The target is a DUF937 domain-containing protein from Sporocytophaga.

Target sequence: MIDQILKIAKDNLGPVLQQKEQLNSQQIDKTMEVAGESFNGGLKSMASSGNVNQLLNLFNGKSDPEGKQNFSNSIMKKFVPSLASKLGIDEAKAQSIGNSVVPFLLDKFSTEGGQAKDSGDLLKKFGIGGVGSITEKIGGFFK

Starting minibinder sequence: SKEEKMSLKELEEELNKAQTLIIILYMILENDPGDEESERIRRIARRQIRRAKRLFRLIIEKKNN

All structures and binding effects described here are computed predictions, and none is a laboratory measurement.

## Positions 24 and 52

I need a binder predicted to be at least as good as the template, meaning the best design so far. Does a candidate with asparagine in place of Ile24 and aspartate in place of Ala52 clear that bar?

No, it is predicted to fall short, so the starting design remains the template. The binder's Ile24 rests against the target's Leu55 and Phe59, and its Ala52 against target Phe141. Both changes bring polar groups to hydrophobic partners, a likely mismatch. The candidate cannot be placed reliably on the target, however, and either change could be responsible.

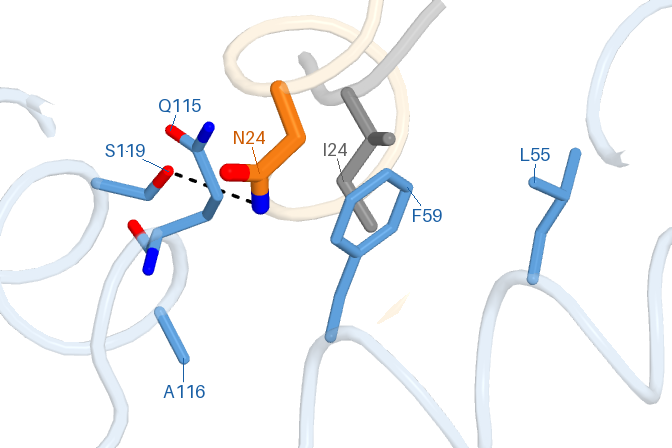
Asparagine (orange) in place of the binder's Ile24 (gray), with target residues including Leu55 and Phe59 in blue. Throughout, dashed lines are the polar contacts of just the one model drawn; only those that persist from model to model count as bonds in the text.

## Positions 38 and 44

If glutamine in place of Ser38 and aspartate in place of Ile44 were the only differences from the template, would predicted binding remain the same?

No, it is predicted to decrease, and neither change is kept. The template's Ser38 hydrogen-bonds to target Lys44, while its Ile44 grazes target Ala47, Ser48 and Val52. Glutamine may be too long for that bond, or aspartate may be unwelcome beside a mostly nonpolar patch. No dependable bound structure emerges to settle it.

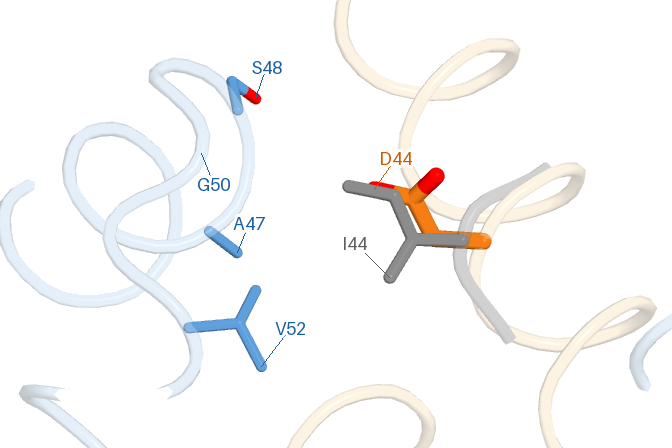
Aspartate in place of the binder's Ile44, with target Ala47, Ser48 and Val52.

## Positions 28 and 38

Is giving the binder leucine in place of Ile28 and tyrosine in place of Ser38 expected to enhance or reduce affinity?

It is expected to reduce affinity sharply, so the template stands. Binder Ile28 lies against target Leu43 and Lys44, and binder Ser38 bonds to that same lysine. A reshaped side chain and a much bulkier one may crowd this region, though the candidate's position on the target is too uncertain to confirm it.

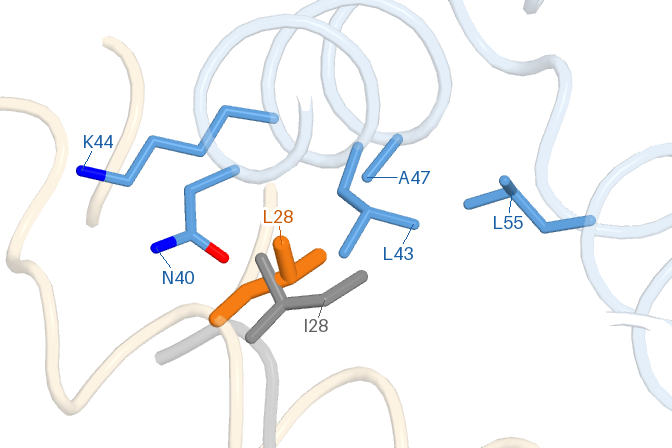
Leucine in place of the binder's Ile28, with target Asn40, Leu43 and Lys44.

## Positions 33, 37 and 52

With isoleucine in place of Pro33, proline in place of Glu37 and glutamine in place of Ala52, is the binder predicted to attach better than before?

No, modelled attachment is about as before, and the template is retained. Binder position 33 only brushes target Lys44 either way. The new Pro37 keeps contact with that lysine but loses glutamate's hydrogen bonds to the target's Ser48 and Ser45 backbone. The new Gln52 trades alanine's contact with target Phe141 for target Ile134 and a hydrogen bond to Thr135.

As the binder shifts, its Gln19 and Lys53 leave target Phe141, while its Tyr26 gains target Ile128, Phe141 and Phe142. The gains and losses may simply cancel.

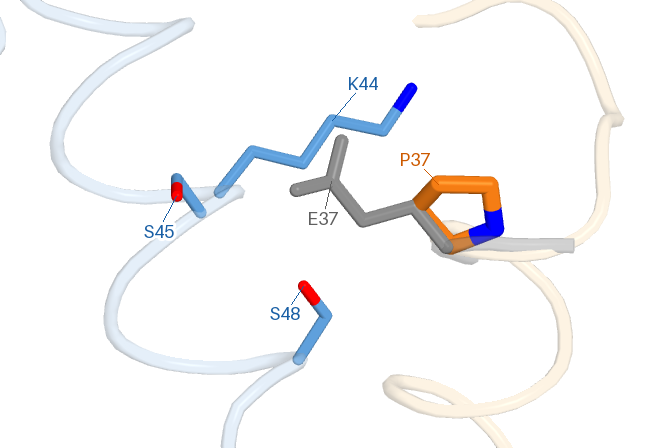
Proline in place of the binder's Glu37, with target Lys44, Ser45 and Ser48.

## Positions 23 and 24

Is a candidate with leucine in place of Ile23 and glutamate in place of Ile24 predicted at least to match the template?

No, it falls far short in the prediction and is set aside. The template's Ile23 touches target Ser119 and Phe142, and its Ile24 touches target Leu55 and Phe59. The candidate has no trustworthy bound arrangement. Burying glutamate against hydrophobic residues would strip water from its charge, a plausible penalty, but this pair alone cannot separate the changes.

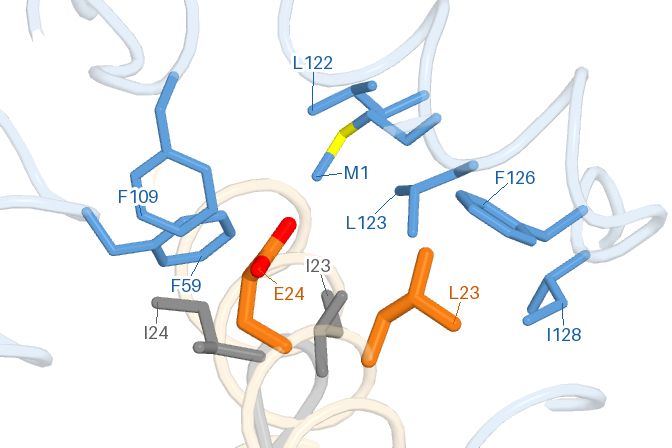
Leucine and glutamate in place of the binder's Ile23 and Ile24, with target Phe59, Phe109, Leu122 and Phe126.

## Position 23

If leucine in place of Ile23 were the only difference from the template, would predicted binding remain the same?

No, it is predicted to increase greatly, and this candidate becomes the template. Where isoleucine meets target Ser119 and Phe142, leucine nestles among target Leu122, Phe126 and Ile134. The binder shifts, bringing its Gln19 to target Ile134, its Ile24 to target Phe126 and its Leu25 to target Phe142. Its Asn16 and Gln19 lose their hydrogen bonds to target Ser119.

Leucine branches farther from the backbone than isoleucine, which apparently allows a hydrophobic fit worth more than those bonds. The result also points to glutamate as the previous candidate's problem.

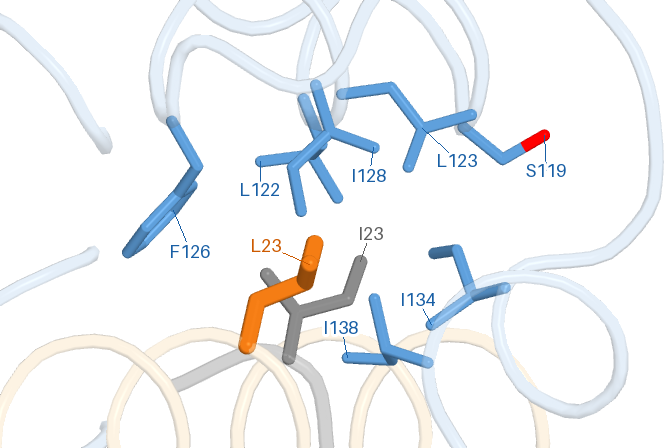
Leucine in place of the binder's Ile23, with target Ser119, Leu122, Phe126 and Ile134.

## Positions 24 and 37

Are leucine in place of Ile24 and aspartate in place of Glu37 expected to raise or lower the binder's affinity?

They are expected to raise it, and both enter the template. Binder Leu24 keeps isoleucine's contacts with target Leu55, Phe59 and Phe126 and adds Phe109, which binder Met27 gives up. The shorter Asp37 still touches target Ser48, but loses the hydrogen bond to it and the contact with target Lys44. Better filling of the aromatic pocket seems the likelier explanation, although neither change is tested alone.

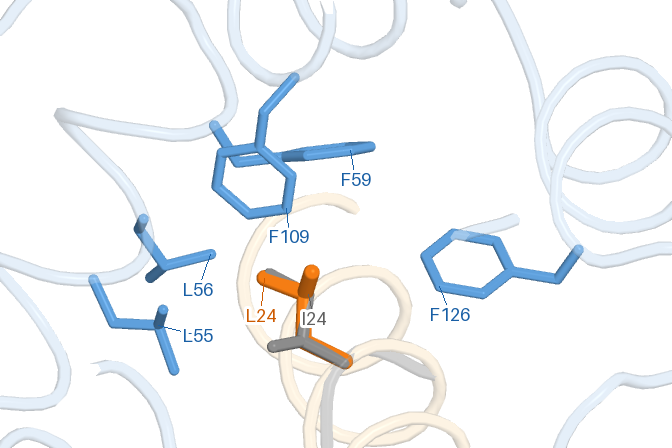
Leucine in place of the binder's Ile24, with target Leu55, Phe59, Phe109 and Phe126.

## Position 23 again

Could you say whether, with valine in place of Leu23, the binder is predicted to attach better?

No, it is predicted to attach less well, so leucine stays. Leucine reaches target Leu122, Phe126, Ile134 and Ile138, whereas valine rests on target Leu123. The binder moves: its Lys17 gains target Leu56, but its Gln19, Leu25 and Tyr26 lose hydrophobic partners. Valine is shorter and, like isoleucine, branches next to the backbone, suggesting that this site needs reach and shape as well as hydrophobicity.

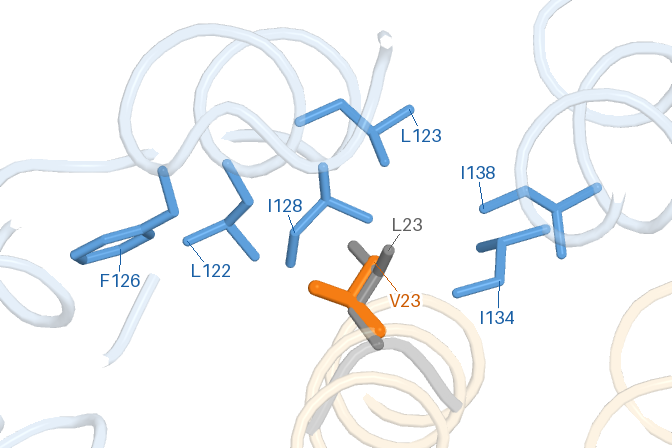
Valine in place of the binder's Leu23, with target Leu122, Leu123, Phe126 and Ile134.

## Positions 27 and 32

I want predicted binding at least as good as the template's. Do glutamine in place of Met27 and glutamate in place of Asp32 deliver that?

No, predicted binding falls short, and both are dropped. Binder Met27 lies against target Met1, Ile2 and Phe126, while glutamine retains only Met1, hydrogen-bonding to its backbone. Binder Asp32 holds target Lys44 through a salt bridge and a backbone hydrogen bond, while glutamate merely touches that lysine and bonds to target Asn40. The new hydrogen bonds seem not to repay the combined losses.

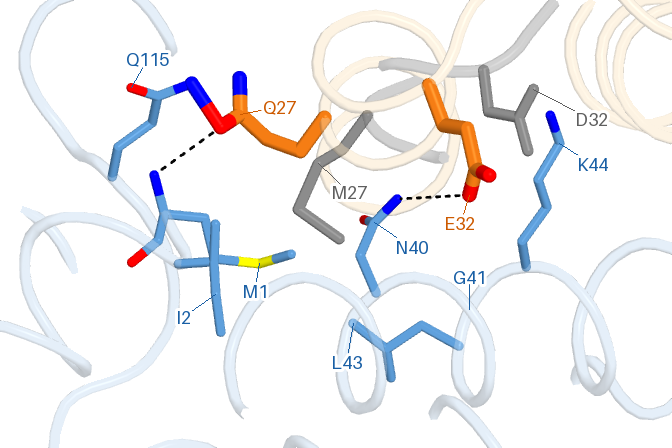
Glutamine and glutamate in place of the binder's Met27 and Asp32, with target Met1, Ile2, Asn40 and Lys44.

## Position 17

Would tyrosine in place of the template's Lys17 leave predicted binding unchanged?

No, computed binding decreases, and lysine is kept. Lysine only skims target Leu56, whereas tyrosine settles against it and hydrogen-bonds to target Asn53. These contacts do not explain the decline, a reminder that added interactions need not improve a design.

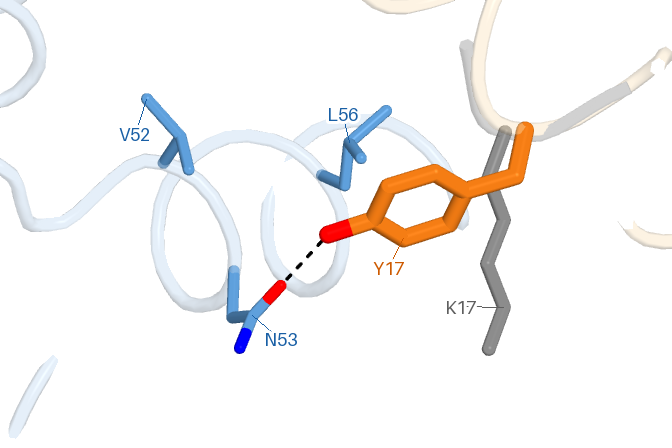
Tyrosine in place of the binder's Lys17, with target Val52, Asn53 and Leu56.

## Positions 17, 23 and 49

Are arginine in place of Lys17, glutamate in place of Leu23 and serine in place of Ile49 expected to enhance or reduce the binder's affinity?

They are expected to reduce it greatly, and none is carried forward. The binder shifts, and its Glu23 only grazes target Leu123, Ile128 and Ile134, losing leucine's close fit. Its Ser49 gives up isoleucine's contacts with target Thr135, Gly139 and Phe142 and scarcely reaches Phe141. Its Arg17 gains a hydrogen bond to target Asn53 but approaches the like charge of target Lys62. A charge at the hydrophobic site around binder position 23 is a strong suspect, though all three changes could contribute.

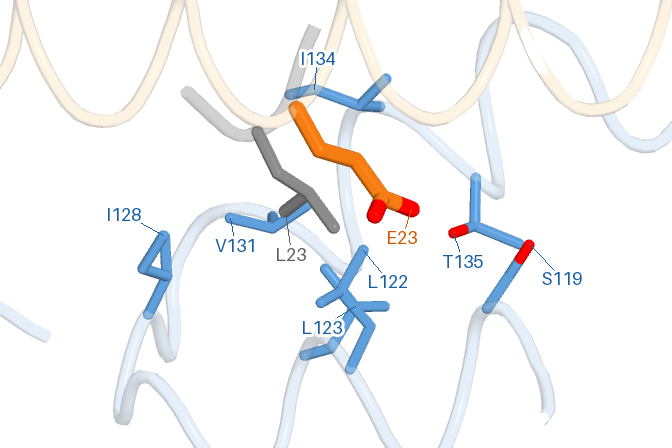
Glutamate in place of the binder's Leu23, with target Leu122, Leu123, Ile128 and Ile134.

## Positions 19, 31 and 48

With histidine in place of Gln19, arginine in place of Asn31 and leucine in place of Gln48, is the binder predicted to attach better?

Yes, modelled attachment improves, and all three join the template. Asparagine hardly reaches target Ile2 and Asn40, but the longer arginine lies against both and forms a salt bridge with target Asp3. On the binder, His19 keeps glutamine's contact with target Ile134, position 48 still has no stable partner on the target, and Lys17 closes on target Leu56. Arginine offers the most visible explanation, but its share is not isolated.

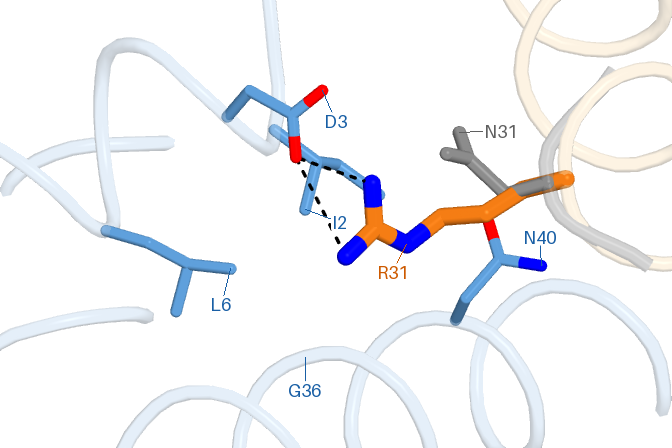
Arginine in place of the binder's Asn31, with target Ile2, Asp3 and Asn40.

## Position 46

Does a candidate with aspartate in place of Arg46 measure up to the template in predicted binding?

No, it is predicted to fall short, so arginine remains. From the binder's second helix, Arg46 hydrogen-bonds to the backbone of target Phe142. Aspartate makes no lasting contact, probably because it is short and cannot donate that bond. Elsewhere, binder His19 changes partners and binder Leu23 gains target Leu123, while the binder's Leu25 and Tyr26 lose target Phe142 and Ile128, respectively.

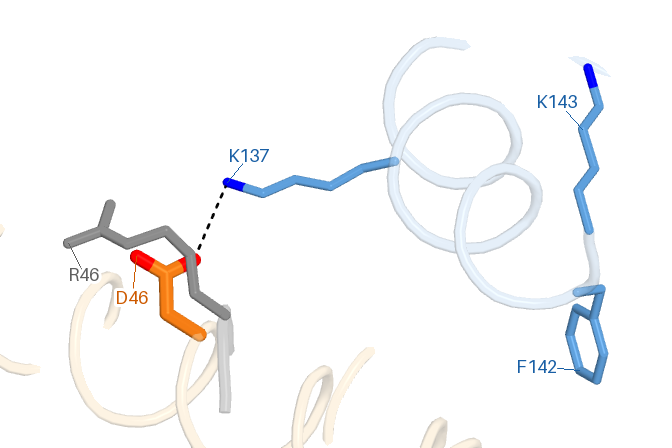
Aspartate in place of the binder's Arg46, with target Lys137, Phe142 and Lys143.

## Positions 31, 35 and 40

If the template had asparagine in place of Arg31, glutamine in place of Asp35 and asparagine in place of Arg40, would predicted binding stay the same?

No, it is predicted to drop steeply, and the template is unchanged. Binder Asn31 still touches target Asn40 but loses target Ile2 and the salt bridge to Asp3. In the binder's loop, Gln35 forfeits the salt bridge to target Lys44. Binder Asn40 hydrogen-bonds to the backbone of target Ser48, the residue on which arginine leans. Losing both charge pairs is a likely cause, though the individual costs are unknown.

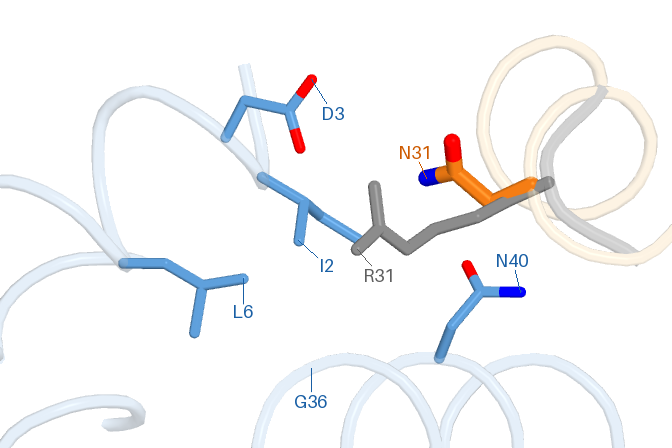
Asparagine in place of the binder's Arg31, with target Ile2, Asp3 and Asn40.

## Positions 20 and 21

Should we expect methionine in place of Thr20 and isoleucine in place of Leu21 to strengthen or weaken the binder's hold?

They are expected to weaken it, and neither is adopted. Methionine keeps threonine's contacts with target Leu56, Phe59 and Leu122 and extends to Asp118 and Ser119. Isoleucine, like leucine, meets target Val52 and Leu56. The binder's Asn16 and Leu23 gain contacts, but its His19, Leu24 and Leu25 lose target Ile134, Phe126 and Phe142, respectively. The pair may disturb more valuable packing than it adds.

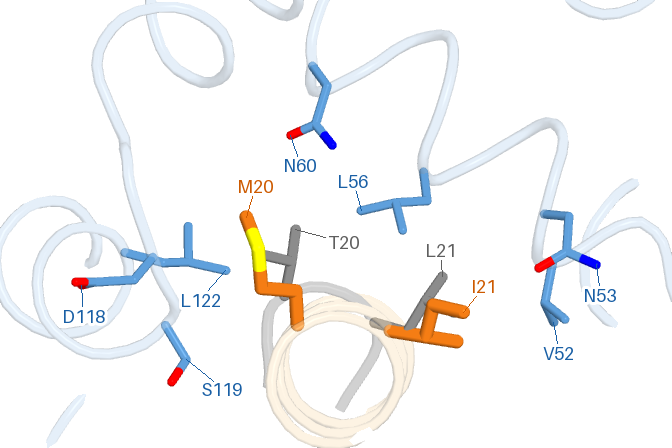
Methionine and isoleucine in place of the binder's Thr20 and Leu21, with target Val52, Leu56, Asp118, Ser119 and Leu122.

## Position 41

With serine in place of Ile41, is the binder predicted to attach more firmly?

No, it is predicted to attach far less well, so isoleucine stays. From the binder's second helix, isoleucine presses against target Lys44, Ala47 and Ser48, which serine can only brush. Since this is the sole change, nonpolar bulk appears important here, even against a partly polar surface.

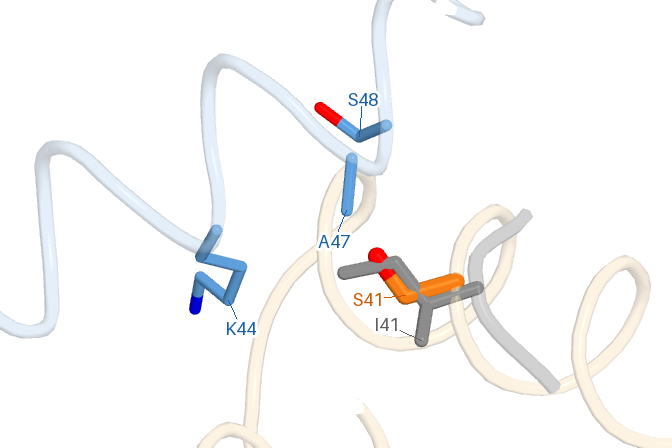
Serine in place of the binder's Ile41, with target Lys44, Ala47 and Ser48.

## Position 42

Is phenylalanine in place of the binder's Arg42 expected to enhance or reduce affinity?

It is expected to reduce affinity severely, and the template keeps arginine. That arginine makes only glancing contact with target Phe142, and the candidate yields no reliable complex. The contacts do not account for so large an effect.

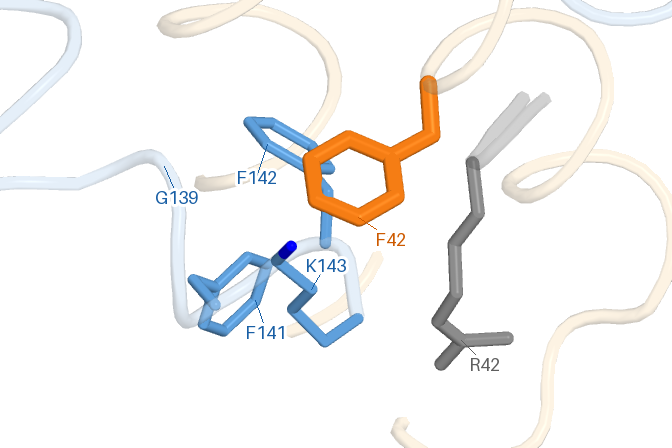
Phenylalanine in place of the binder's Arg42, laid onto the template's pose, with target Gly139, Phe141, Phe142 and Lys143.

## What the target wants

Which design comes out best?

It carries histidine in place of Gln19, leucine in place of Ile23, Ile24 and Gln48, arginine in place of Asn31 and aspartate in place of Glu37. It is predicted to bind far better than the starting design, with a confidently modelled interface.

Final sequence: SKEEKMSLKELEEELNKAHTLILLLYMILERDPGDEDSERIRRIARRLIRRAKRLFRLIIEKKNN

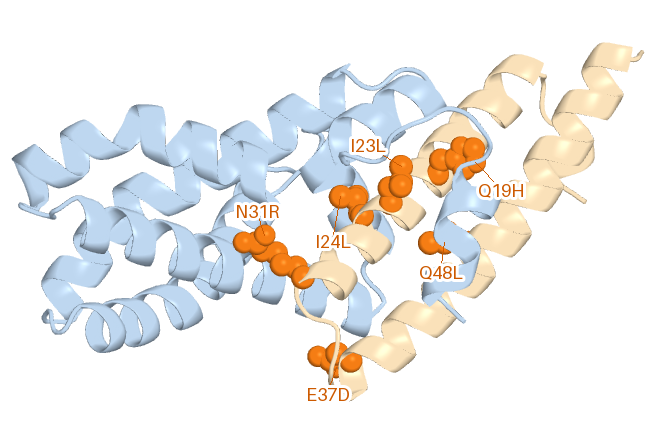
The final complex, with the target pale blue, the binder pale orange and side chains that differ from the start as orange spheres.

What do the predictions favor?

They favor a hydrophobic face on the binder's first helix. Leucine at position 23, against target Leu122, Phe126, Ile134 and Ile138, has the clearest support. Leucine at 24 appears to suit the pocket around target Phe59 and Phe109, flanked by the binder's Thr20, Leu21, Met27 and Ile28. On the second helix, they favor isoleucine's bulk at 41 and arginine at 42 and 46.

Around this core they favor complementary charges, with binder Arg31 facing target Asp3 and binder Asp32 and Asp35 facing target Lys44, though that evidence comes from combined changes.

In the binder, they disfavor isoleucine or valine at 23, tyrosine at 17, serine at 41, phenylalanine at 42 and aspartate at 46. Combined changes also warn against polar or charged side chains at 23 and 24 and, less certainly, larger ones at 38. Throughout, the predictions favor preserving the hydrophobic fit and salt bridges over adding hydrogen bonds at their expense.